Edits to a nanobody directed against nucleolar protein 8

Target, nucleolar protein 8 (possibly a single domain of it): MEKKKVSKRLYVGGLGHTVSKAELQERFGKFGRVLDVEIITRKDEQGNPTKTFAYITVSSSESDLRKCISILNKTKWGGRTLQIEFAKESFLHRIKTKK

Starting nanobody: EVQLAESGGGLVEPGGSLRLSCAASGRDFFLITEGWGRQAPGKQRELVATIDFFDNINYVDSVKGRFTISRDNAKNTVYLQMNSLKPEDTAVYYCNAKVYGGGRGEYDSWGQGTQVTVSS

The predicted pose of the binder on its target:
Amino acid sequence: MEKKKVSKRLYVGGLGHTVSKAELQERFGKFGRVLDVEIITRKDEQGNPTKTFAYITVSSSESDLRKCISILNKTKWGGRTLQIEFAKESFLHRIKTKK
Amino acid sequence: EVQLAESGGGLVEPGGSLRLSCAASGRDFFLITEGWGRQAPGKQRELVATIDFFDNINYVDSVKGRFTISRDNAKNTVYLQMNSLKPEDTAVYYCNAKVYGGGRGEYDSWGQGTQVTVSS
């Protein structure tokens, strides 16, 4: 009984500003094939980082993606608490519809 | 299925040191949390040191400052450096992991144990 692979975009908040794409790919790749990593760092007026988050697109079964969130959400990384969830459905739906 | 194999136990005098190793082997798995537990005669097993998926480390108070957990992810091996050993550290030490994969989903795994004896 093979699990169907789907492509889902994950929101990953609570990242340190020095996090790398390679670190994210290594860790989230345990749960599926990482297709894309987009890291976003907000900065204040003086150029100091204030908030870092990422969107990570992973191809895997839906059950493995839900387990990924269950295991990793609210876990500390580098002293910061991660917030992990599926990205908003409307954004993913619009992308899939235009393709 | 993951298999955990401990090594490095033995007899040591009080104040001495030992380094335990635990190698994980198998197919289609990854380790979410790794750690070391111990069980002294007549007592319940207790976790003494853990390291999670993001390298967050925790120790029980009785070993803080004396024990150090570390990990080599390339070798799927976790270590416990035990310094300043005391007679009350005498126990069978077990490698522990929370594992995902291998068609079993998420499960806990324990090694067979290695004896550590701290005695004159």

The target site combined helical residues, including R27, K30, F31, D64, K67, I71 and L72, with strand residues T75, K76, W77 and L82. Numbering is sequential along each chain and follows no antibody scheme. All structures, and every gain, loss or lack of change, were computed rather than measured.

In the starting binder, CDR1 residues F30 and I32 lay against target F31 and I71, respectively. In CDR2, F53 and F54 packed around target R27 and L72, D55 formed a salt bridge with R27, and N56 hydrogen-bonded to the backbone of K76. In CDR3, Y100 hydrogen-bonded to target D64, and E106 paired with target K67. This nanobody was the first working design, the best so far, on which edits were made and against which they were judged.

Design 1 combined F54L and Y100E. Binder F54 had packed against target R27, L72, T75, W77 and L82, and Y100 against D64 and K67. The design ranked worse and was set aside. It could not be placed reliably on the target. Leucine may have filled less space than the ring, and glutamate may have been repelled by D64, but the effects could not be separated.

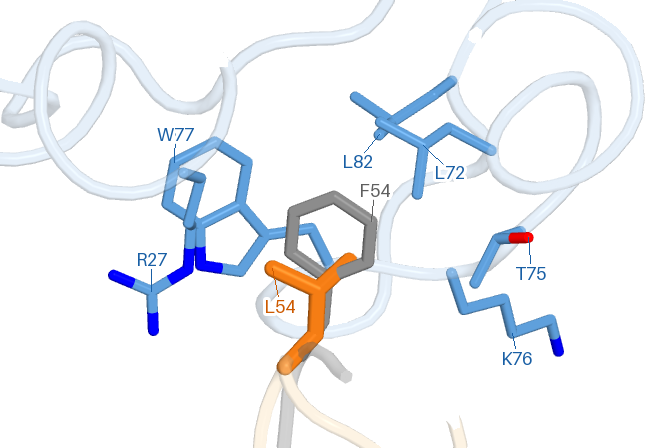
F54L laid onto the earlier pose near target R27, L72, W77 and L82, with the old side chain gray, the new one orange and target residues blue. Dashes in these pictures mark polar contacts in a single prediction; the discussion ignores those that don't recur across predictions.

Design 2 made F30I and I32Y, at the CDR1 positions touching target F31 and I71. It was a better predicted binder and became the working design. Binder I30 still met F31 and Y32 still met I71, so the contacts did not explain the gain or assign it to either edit.

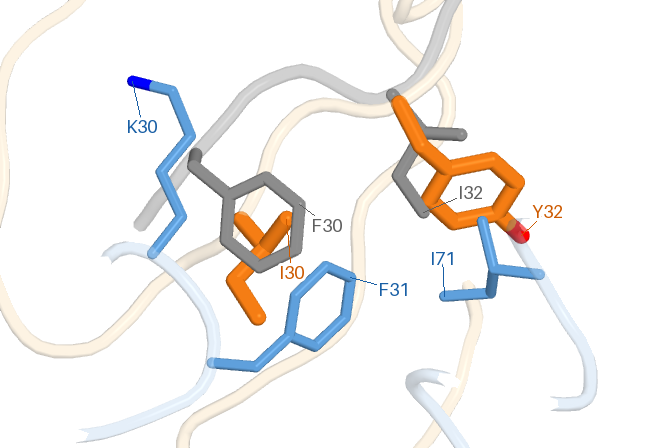
F30I and I32Y with target K30, F31 and I71.

Design 3 paired F54P with Y100R, replacing the ring beside target L72 and W77 and the tyrosine bonded to target D64. Together the edits were predicted to be strongly deleterious. No dependable binding geometry emerged. Proline probably gave up nonpolar packing and may have distorted CDR2, and any attraction between arginine and D64 was evidently insufficient to compensate.

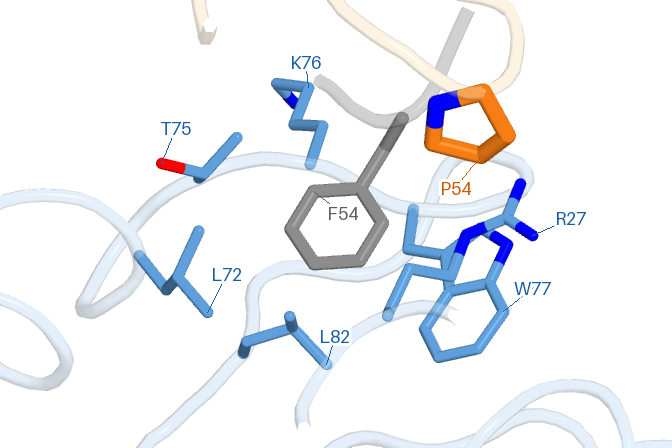
F54P laid onto the earlier pose, among target R27, L72, T75, W77 and L82.

Design 4 introduced Y32F and E106P. Binder Y32 had rested on target I71, and E106 had held the salt bridge to K67. This design ranked better, and both edits were carried forward. F32 now reached target F31, C68 and L72 as well as I71, while P106 also lay against I71. Added nonpolar contact plausibly outweighed the lost charge pair, although neither edit was tested alone.

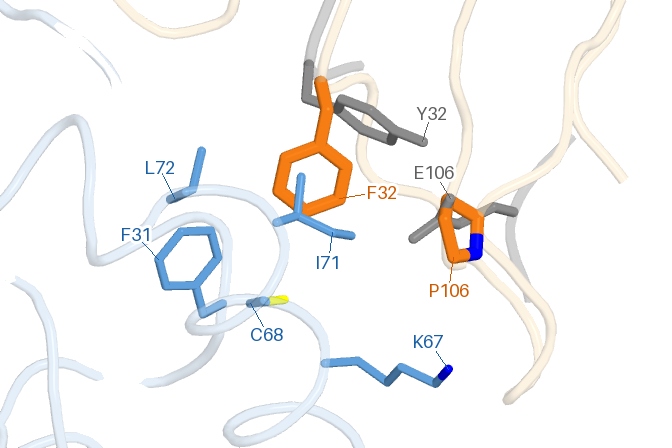
Y32F and E106P with target F31, K67, C68, I71 and L72.

Design 5 carried only Y100N. The tyrosine had hydrogen-bonded to target D64 and packed against both D64 and K67. The result was a poorer predicted binder. N100 kept contact with K67 alone, suggesting that asparagine, though able to form hydrogen bonds, was too short to reach the aspartate.

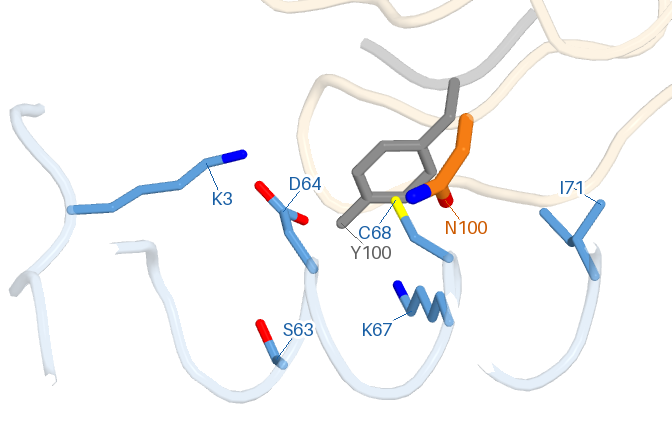
Y100N with target S63, D64, K67 and I71.

Design 6 combined F32L and D55L. Binder F32 had touched target F31, C68, I71 and L72, and D55 had paired with R27. The pair of edits was predicted to be deleterious. L32 retained only I71, and L55 merely grazed R27. Elsewhere, binder I30 gained contact with target K30 and Y100 with I71, while N56 stopped packing against K76. The lost salt bridge, the reduced packing or both could have been responsible.

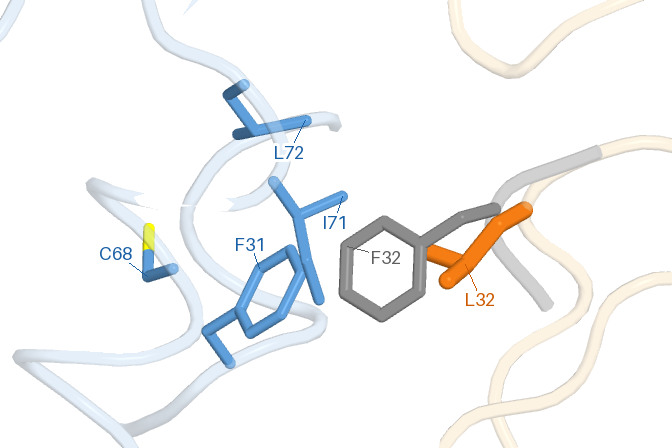
F32L with target F31, C68, I71 and L72.

In design 7, P106Y replaced the proline lying against target I71. The edit was predicted to be beneficial and entered the working design. Y106 contacted target K67 as well as I71. A tyrosine ring can cover both an isoleucine and the aliphatic stem of a lysine, which may explain the gain, though release of proline's backbone constraint could also have contributed.

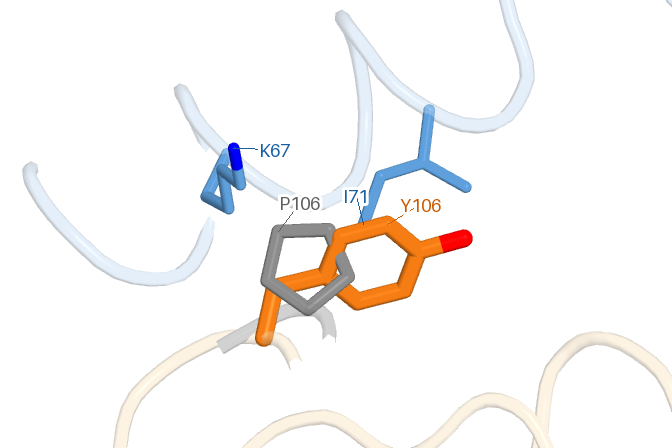
P106Y with target K67 and I71.

Design 8 made F54H and Y100F. Binder F54 had sat against target R27, L72, W77 and L82, and Y100 had been bonded to D64. The design ranked far worse. Its position on the target was uncertain, even though both residues remained aromatic. Histidine is smaller and more polar than phenylalanine, and phenylalanine lacks tyrosine's hydroxyl, so either edit could have removed an important interaction.

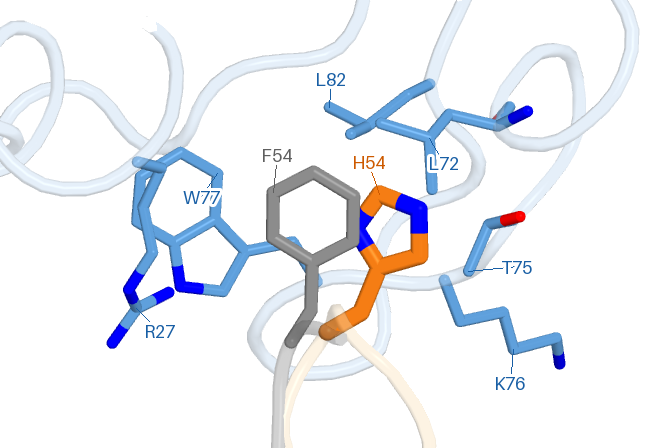
F54H laid onto the earlier pose, beside target R27, L72, W77 and L82.

Design 9 changed the adjacent CDR2 rings with F53I and F54N. Binder F53 had packed against target R27, K30, F31 and L72, while F54 extended to W77 and L82. This was a much poorer predicted binder, and no reliable complex was obtained. Exchanging both rings for smaller side chains, one of them polar, probably left much of the hydrophobic patch uncovered.

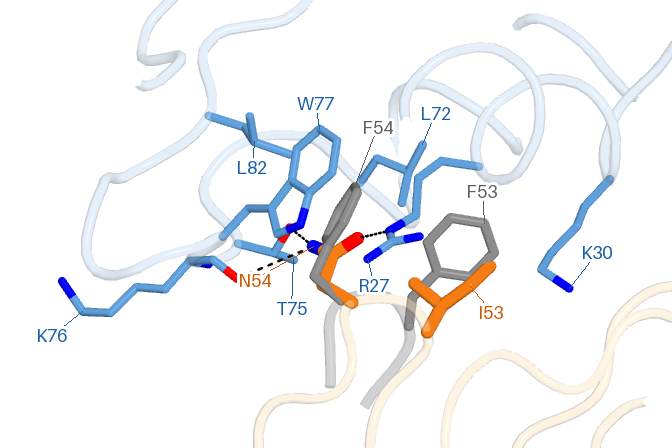
F53I and F54N with target R27, K30, L72, W77 and L82.

Design 10 combined Y100S and Y106R in CDR3, where Y100 had contacted target D64 and K67, and Y106 had contacted K67 and I71. It ranked far below the working design. S100 lost the bond to D64 and only brushed K67, while R106 hydrogen-bonded to target S70 and stayed against I71. Binder F32 also lost contact with target C68 and L72. The new hydrogen bond apparently could not offset losses spread across CDR1 and CDR3.

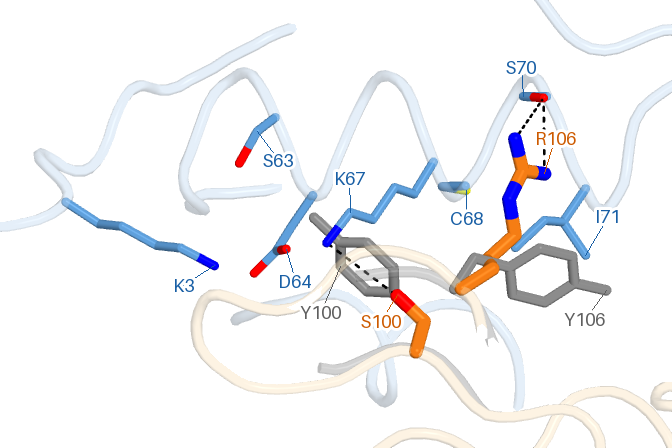
Y100S and Y106R with target D64, K67, S70 and I71.

Design 11 introduced I30L and D55M. Binder I30 had lain against target K30 and F31, and D55 had formed the salt bridge with R27. The predicted effect was strongly deleterious, leaving no trustworthy arrangement of the chains. As in design 6, removing the negative charge beside R27 was a plausible cause, but the altered branching at position 30 could not be excluded.

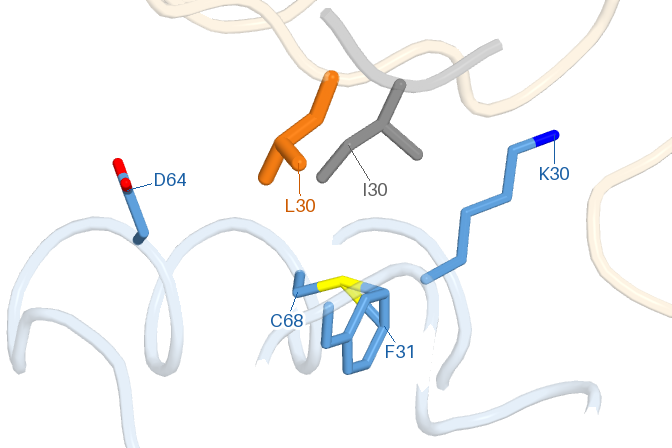
I30L with target K30, F31, D64 and C68.

Design 12 paired F53W with F54H. Both phenylalanines had touched target R27 and L72, with F53 also reaching K30 and F31, and F54 reaching W77 and L82. A far poorer predicted binder resulted, whose contacts could not be assigned with confidence. Tryptophan may have been too bulky, and histidine too polar for its surroundings.

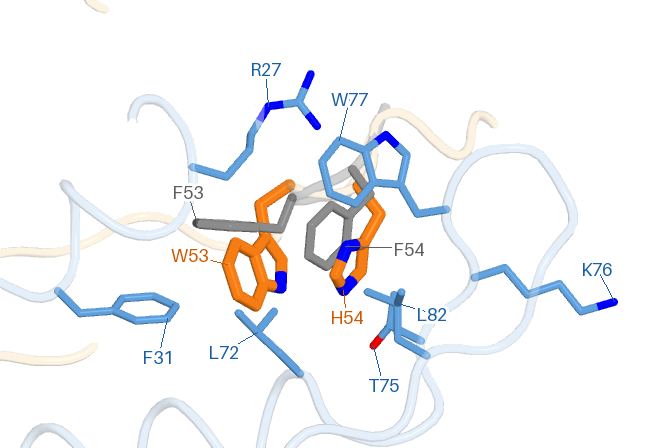
F53W and F54H laid onto the earlier pose, with target R27, F31, L72 and W77.

Design 13 made the single edit F32H, at the ring contacting target F31, C68, I71 and L72. It ranked far worse and had no well-defined placement. Those target residues are largely nonpolar, so the likely cost was burying histidine's ring nitrogens without suitable hydrogen-bond partners.

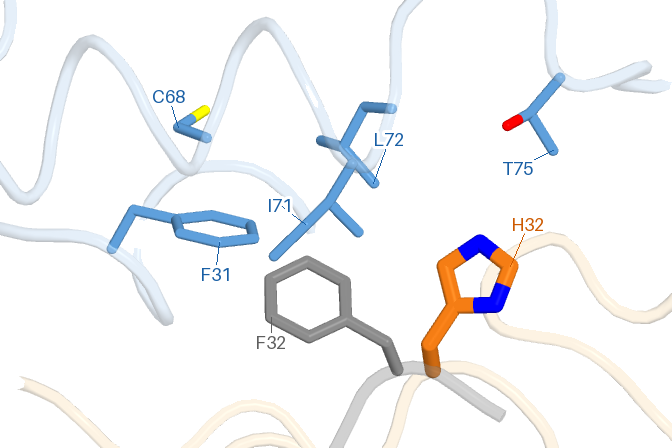
F32H with target F31, C68, I71 and L72.

Design 14 applied Y100N again, now with Y106 present. Binder Y100 had still been bonded to target D64 and packed against K67. Here the edit was predicted to be strongly deleterious, and the nanobody could not be positioned reliably. Loss of tyrosine's reach and ring again offered a reason, although the contacts did not show why the penalty exceeded that in design 5.

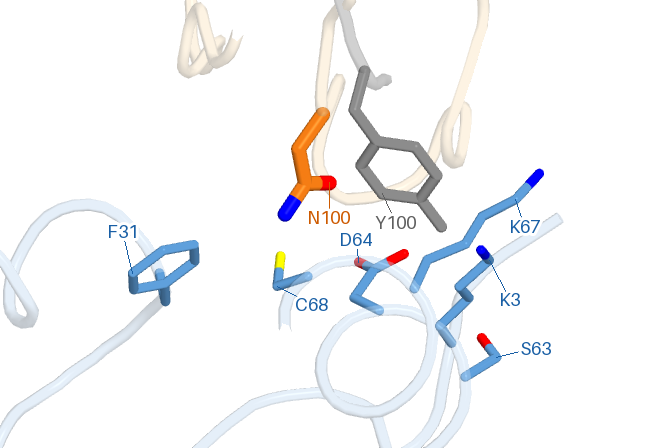
Y100N with target F31, S63, D64 and K67.

Design 15 combined F32I and F53Y. Binder F32 had touched target F31, C68, I71 and L72, and F53 had touched R27, K30, F31 and L72. The design ranked better and became the working design. Y53 kept those contacts and added a hydrogen bond to the backbone of R27, whereas I32 met only I71. Binder Y100 gained contact with target F31 and I71, and Y106 lost K67. The new bond and the wider packing of Y100 may have more than compensated for the smaller residue at 32, but neither edit could be credited alone.

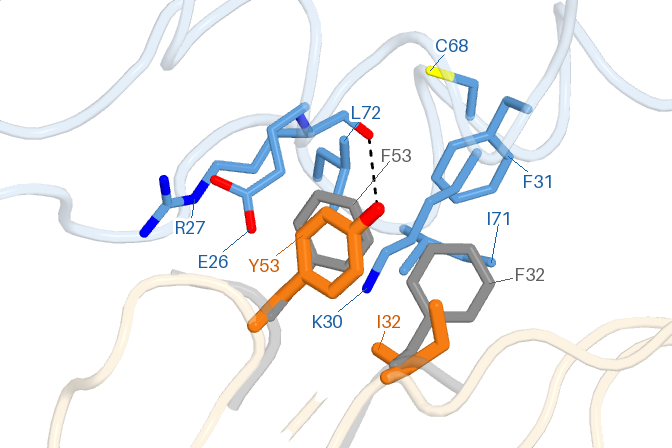
F32I and F53Y with target R27, K30, F31, I71 and L72.

Design 16 made F54Y, adding a hydroxyl to the ring that lay against target R27, L72, T75, W77 and L82. It was a much poorer predicted binder and was not kept. No convincing bound structure was found. The site probably offered the hydroxyl too little room or no hydrogen-bond partner, consistent with a close, nonpolar fit around phenylalanine.

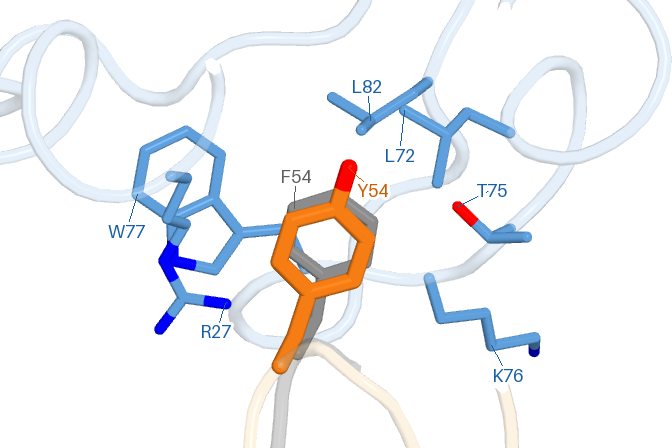
F54Y laid onto the earlier pose, with target R27, L72, T75, W77 and L82.

Design 15 was the best overall. It ranked far better than the starting nanobody, had a confidently predicted interface, and differed from the start by F30I, F53Y and E106Y, position 32 having returned to isoleucine.

Final sequence: EVQLAESGGGLVEPGGSLRLSCAASGRDFILITEGWGRQAPGKQRELVATIDYFDNINYVDSVKGRFTISRDNAKNTVYLQMNSLKPEDTAVYYCNAKVYGGGRGYYDSWGQGTQVTVSS

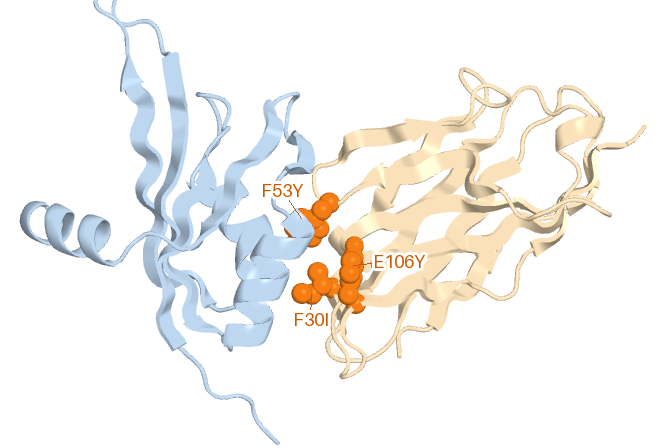
The final complex, with the target pale blue, the binder pale orange and side chains differing from the start as orange spheres.

Overall, the predictions favored a binder that covered the target's hydrophobic patch with aromatic rings and matched the nearby charges with polar groups. Binder position 54 called for phenylalanine against target L72, W77 and L82. Every design replacing it ranked worse, although only tyrosine was tested alone. Position 100 favored tyrosine, which could both pack against target K67 and hydrogen-bond to D64. Position 53 suited phenylalanine or tyrosine, the latter also reaching the backbone of target R27. Aspartate at 55, paired with R27, appeared worth keeping, though that evidence came from combined edits.

Around this core, the predictions favored tyrosine at binder position 106 against target I71, and accommodated isoleucine at 30 and isoleucine, phenylalanine or tyrosine at 32. The clearest choices to avoid were histidine at 32, tyrosine at 54 and asparagine at 100. Combined edits also argued against smaller or polar residues at 54, other replacements at 100 and nonpolar residues at 55.